# Mutating a minibinder against a DUF2794 domain-containing protein

Target, a DUF2794 domain-containing protein: MTNLYRLADQRARRRIVSFDRRELSRLLNLYSMRVASGEWRDYAIDFRPGMAIFSIFRHTAEQPLFAIAKVPGTSGGGYMVYNGPRKLAHGDSLEDVLRVFDRKLRLLLS

Starting minibinder, 91 residues: QYENVVLYVPGSGENLVLGPLRPAPDEFLEDFKRAVEEDARRKGYEAEVEVDRERRVVRIRLRDRDGKERRLEVRVLVEENRIRLKYMSAQ

The target site combines a strand bearing Asp42, Tyr43, Ala44, Ile45, Asp46 and Phe47 with a helix bearing Leu24, Leu28 and Ser32. Binder strand 6 pairs with that strand, while strands 1 and 2 reach the helix.

Every structure and effect described here is computed rather than measured. Each variant is made from, and compared with, the reference, meaning the best design so far.

## L7Y

I can only afford variants that improve binding. Does L7Y qualify?

It doesn't; predicted binding drops sharply. Binder Leu7, in strand 1, only grazes target Tyr43, and the tyrosine variant cannot be placed reliably. So light a contact does not explain the loss.

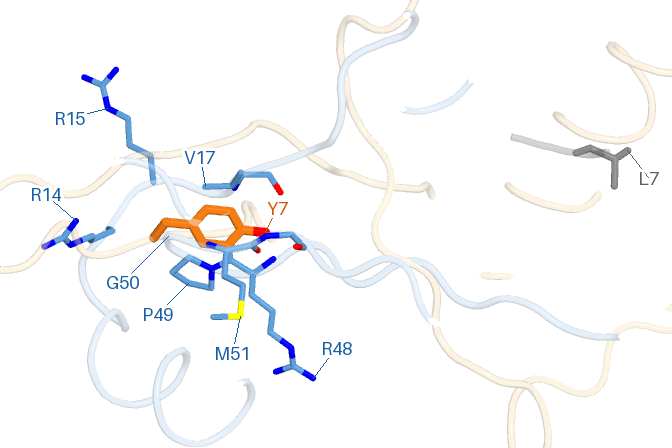
L7Y overlaid on the reference pose near target Arg48, Pro49 and Met51, with the old side chain gray, the new orange and target residues blue. Only one of the repeated predictions is pictured each time, with dashes for its possible hydrogen bonds; some don't hold up in repeat predictions, and the text doesn't count them.

## L85I/M88L

My colleague thinks L85I/M88L binds more poorly than the reference. Is that true?

No, it is predicted to bind more strongly, and both mutations carry forward. In binder strand 6, Ile85 keeps leucine's packing and backbone hydrogen bond with target Tyr43, while position 88 has no lasting contact either way. Beta-branched isoleucine may favor the strand, but neither mutation can be credited alone.

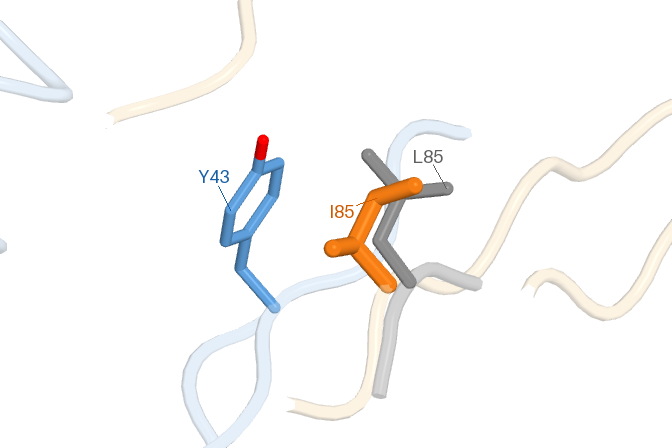
L85I beside target Tyr43.

## N81M/R82K

Briefly, for my report, what is the expected effect of N81M/R82K?

It is expected to diminish binding. Binder loop residue 81 keeps its backbone bond to target Phe47 and, as methionine, adds packing against Ile16, Phe47 and Pro49. Binder Lys82, however, lacks arginine's salt bridge to target Asp46, hydrogen bond to Tyr5 and contact with Ala44. Lysine's shorter reach may cost more than methionine adds.

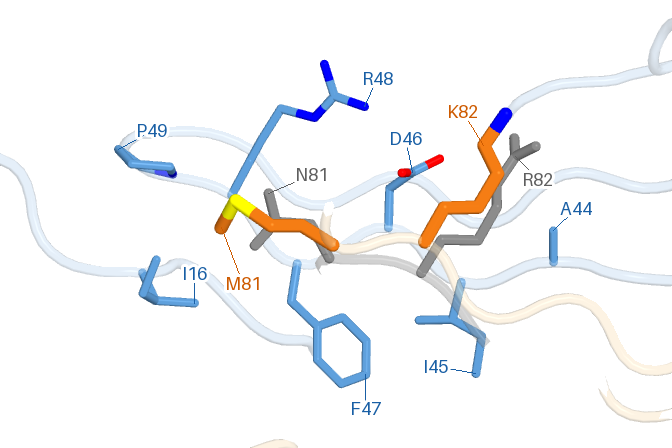
N81M/R82K with target Ile16, Asp46, Phe47 and Pro49.

## Y8R/Y87W

Could Y8R/Y87W cost the binder some grip?

Yes, the modelled grip loosens. In binder strand 1, Tyr8 rests against target Ser32 and Val35; arginine hydrogen-bonds to Asn29 and Ser32 but leaves Val35. Binder Trp87 gives up tyrosine's packing against target Tyr43, and binder Asn15 loses target Leu28. The new polar bonds apparently fail to repay the lost packing.

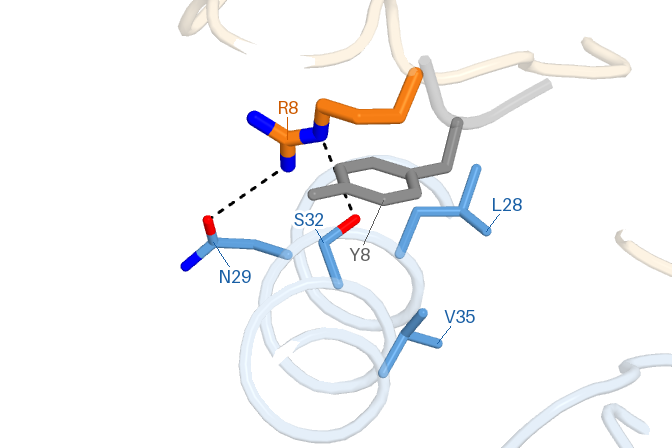
Y8R near target Asn29, Ser32 and Val35.

## V6R/K86E

Would V6R/K86E count as affinity maturation?

No, predicted affinity erodes severely, and no dependable complex emerges. Binder Val6 lies against target Leu24 and Leu28, a greasy patch likely to resist arginine's charge. Binder Lys86 touches target Asp42, which could repel glutamate. Either mutation may be responsible.

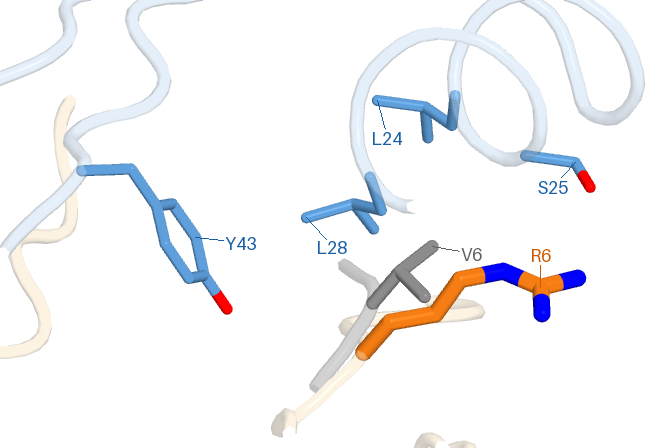
V6R with target Leu24, Leu28 and Tyr43.

## N81V/R82P

If the reference acquires N81V/R82P, which way does binding move?

Steeply downward, by prediction, leaving the binder's placement uncertain. Binder Asn81 bonds to the backbone of target Phe47, and binder Arg82 forms a salt bridge with target Asp46. Proline removes that charge and a backbone NH, and may distort the start of strand 6.

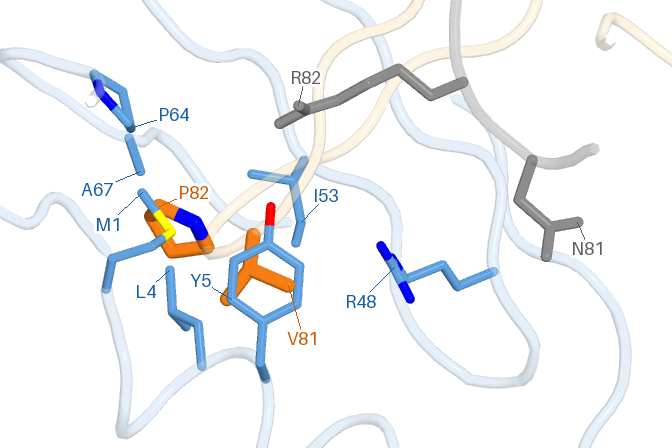
N81V/R82P overlaid on the reference pose near target Tyr5, Arg48 and Ile53.

## V17D/K86Q

My budget covers only better binders. Does V17D/K86Q make the cut?

It does; computed binding rises, and both mutations join the reference. Binder Gln86 stays against target Asp42 and adds a hydrogen bond to it. In binder strand 2, Asp17 loses valine's packing against target Arg21 and forms no steady contact here. The glutamine bond is a plausible cause, though it is not isolated.

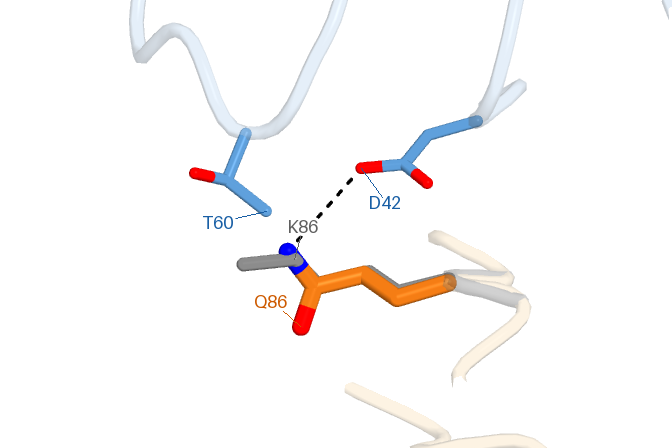
K86Q beside target Asp42 and Thr60.

## R84V/Q86Y

Is my colleague correct that R84V/Q86Y binds more poorly?

Yes, predicted binding is far weaker. Binder Arg84 forms a salt bridge with target Asp42, lies against Ala44 and Phe57, and bonds to the Ala61 backbone. Those links and binder Gln86's hydrogen bond disappear as the binder shifts: its Tyr86 takes over target Ala44 and Phe57, and its Val84 meets target Asp46. The original pair probably helps hold the strands in register.

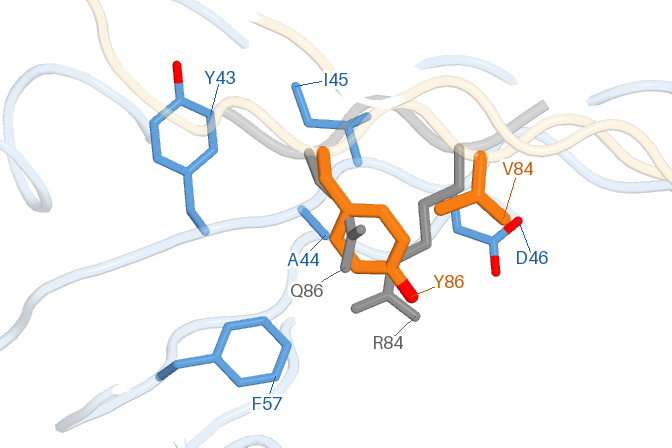
R84V/Q86Y near target Ala44, Asp46 and Phe57, with the old binder overlaid on the new pose.

## N4D/I85R

What should my report say about N4D/I85R?

It is expected to diminish binding greatly, with no reliable docking. Binder Asn4 bonds to the backbone of target Phe19 and touches Leu24, while binder Ile85 lies against target Tyr43. Both mutations bring charge to largely nonpolar neighbors, which may be the trouble.

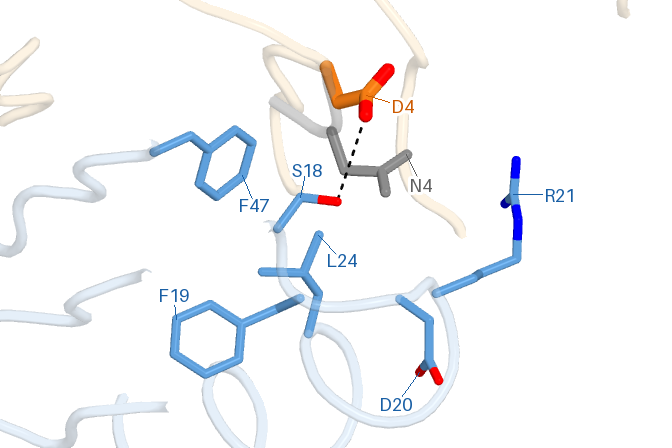
N4D near target Phe19, Arg21 and Leu24.

## R82P

Could R82P alone loosen the binder's hold?

Yes, the modelled hold weakens drastically, and no trustworthy arrangement remains. Proline cannot reproduce binder Arg82's salt bridge to target Asp46 and generally suits strands poorly. It could therefore account for the N81V/R82P result by itself.

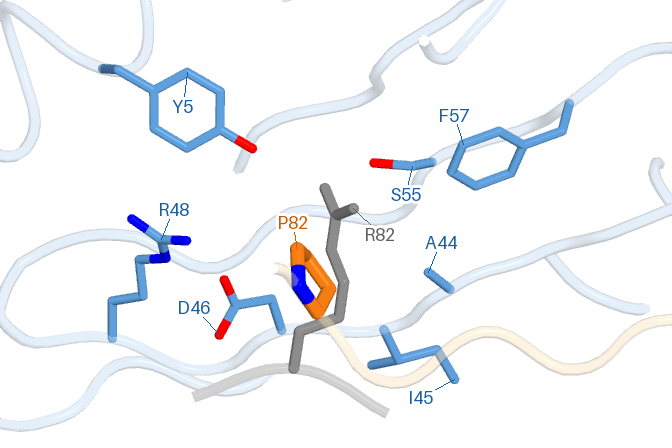
R82P beside target Ala44, Ile45 and Asp46.

## G67P/N81V

Is G67P/N81V an affinity-maturing change?

No, computed affinity falls steeply, and the complex becomes uncertain. Binder Gly67, in strand 5, has no regular target contact, so proline might strain the fold. Valine could also disturb the binder loop where Asn81 meets target Phe47 and Arg48. The two effects cannot be separated.

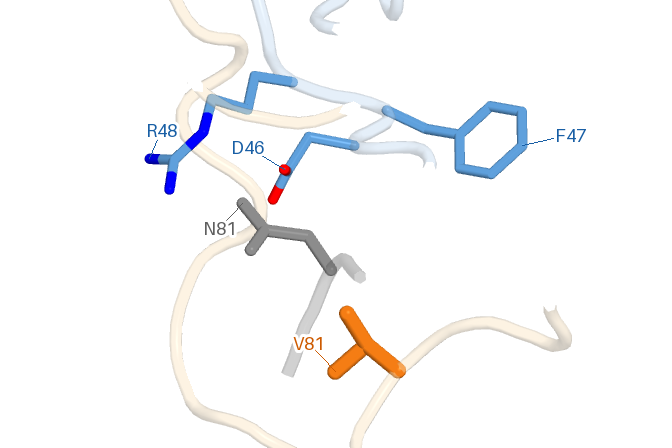
N81V overlaid on the reference pose beside target Asp46, Phe47 and Arg48.

## L7H/N81M

Suppose the reference acquires L7H/N81M. Where does binding go?

Far downward, the prediction says, with no settled placement. Binder Met81 preserves the backbone bond to target Phe47 in N81M/R82K, so suspicion falls on binder position 7. Leu7 hardly reaches target Tyr43 and may instead support the binder's fold.

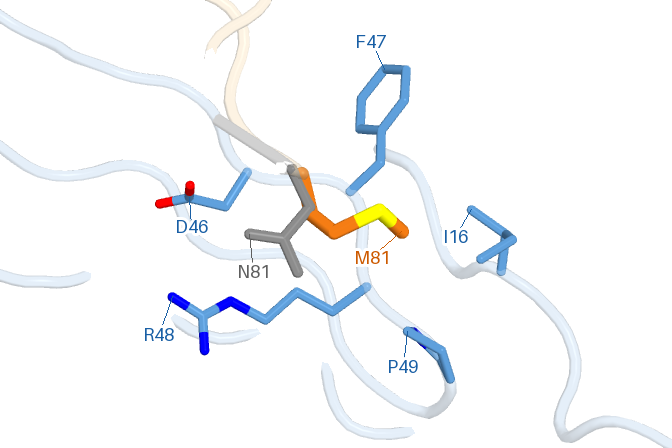
N81M near target Ile16, Phe47 and Pro49.

## E3V

With funds only for improved binding, should I include E3V?

Yes; predicted binding rises greatly, and E3V is kept. In binder strand 1, Glu3 merely brushes target Ser18 and Phe47, whereas valine packs against the Phe47 ring. Binder Gln1 and Pro23 also reach that ring as binder Tyr2 leaves it. A small hydrophobic group likely suits this aromatic surface better than a carboxylate.

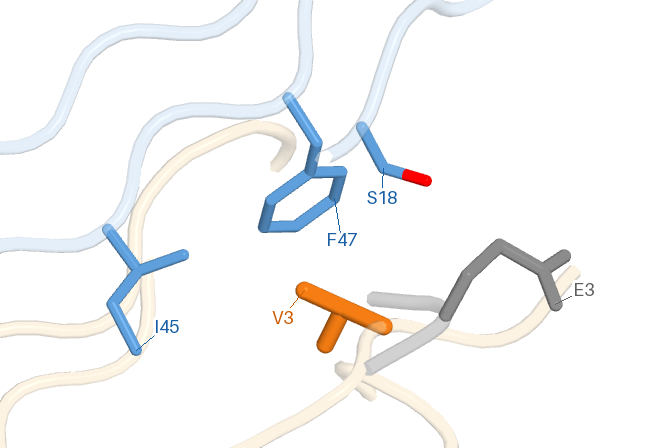
E3V with target Ser18, Ile45 and Phe47.

## V6M/Y87L

A colleague suspects V6M/Y87L binds less well than the reference. Do you agree?

No, modelled binding is stronger, and both mutations carry forward. Binder Met6 keeps valine's contacts with target Leu24, Leu28 and Tyr43 and extends to Arg21 and Ser25. Binder Leu87 trades target Asp42 and Tyr43 for packing and a backbone hydrogen bond with Arg41, while binder Asn15 gains a bond to target Asn29. Fuller coverage of the helix may help, though neither mutation is tested alone.

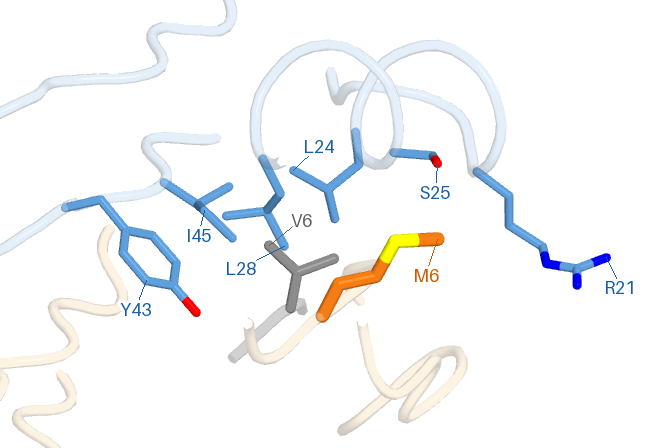
V6M against target Arg21, Leu24, Ser25 and Leu28.

## N4Y/N81R

In a line for my report, what does N4Y/N81R do?

It is expected to leave binding about the same, so the reference stands. Binder Tyr4 swaps a hydrogen bond to the target Phe19 backbone for packing against Arg21 and Leu24. Binder Arg81 keeps the backbone pairing with target Phe47 and adds packing there and at Ile16, but binder Ile83 loses that ring. Gains and losses may cancel.

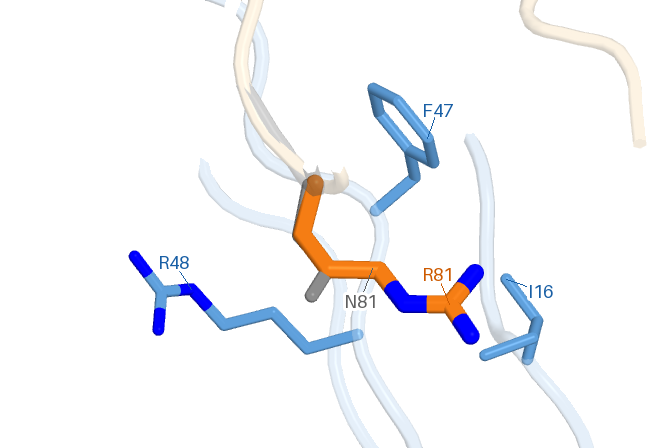
N81R beside target Ile16, Phe47 and Arg48.

## Q1E/R84M

Might Q1E/R84M weaken the grip?

No, the predicted grip stays much as before, and the reference is unchanged. Binder position 1 loses only a faint contact with target Ile16. Binder Met84 still lies against target Asp42, Ala44 and Phe57, without arginine's salt bridge or hydrogen bonds. This suggests that length and packing matter more here than charge.

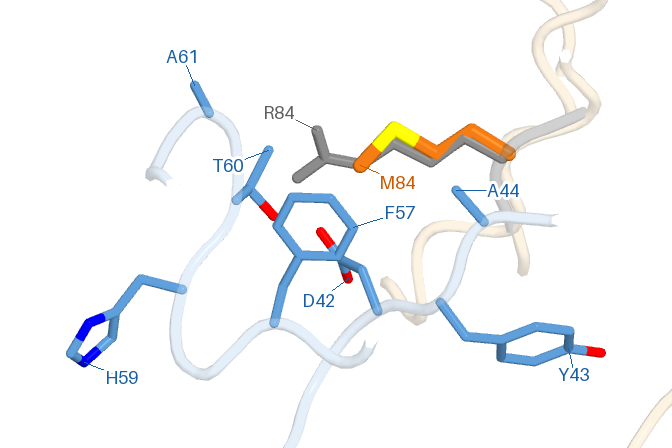
R84M with target Asp42, Ala44 and Phe57.

## What this target wants from a binder

The best design carries E3V/V6M/V17D/L85I/K86Q/Y87L/M88L and is predicted to bind far better than the start. In its confidently modelled interface, binder Asp17 now forms a salt bridge with target Arg21.

Final sequence: QYVNVMLYVPGSGENLDLGPLRPAPDEFLEDFKRAVEEDARRKGYEAEVEVDRERRVVRIRLRDRDGKERRLEVRVLVEENRIRIQLLSAQ

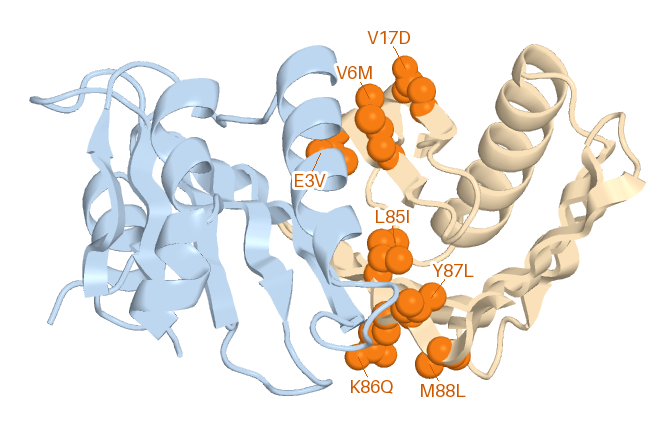
The final complex, with the target pale blue, the binder pale orange and side chains differing from the start as orange spheres.

The predictions favor backbone pairing of binder positions 81, 83 and 85 with target Phe47, Ile45 and Tyr43. Along this edge they favor arginine at 82 for target Asp46, a long side chain at 84 over target Ala44 and Phe57, a hydrophobic residue at 85, and glutamine at 86 for target Asp42.

The clearest single gain is valine at binder position 3, against target Phe47. Methionine at 6 and tyrosine at 8 cover the target helix, although these preferences, like most of the others, rest on paired mutations.

The predictions argue against proline at binder position 82 and tyrosine at 7. Less certainly, they also discourage histidine at 7, arginine at 6 or 85, and a short side chain at 84 combined with a bulky aromatic at 86.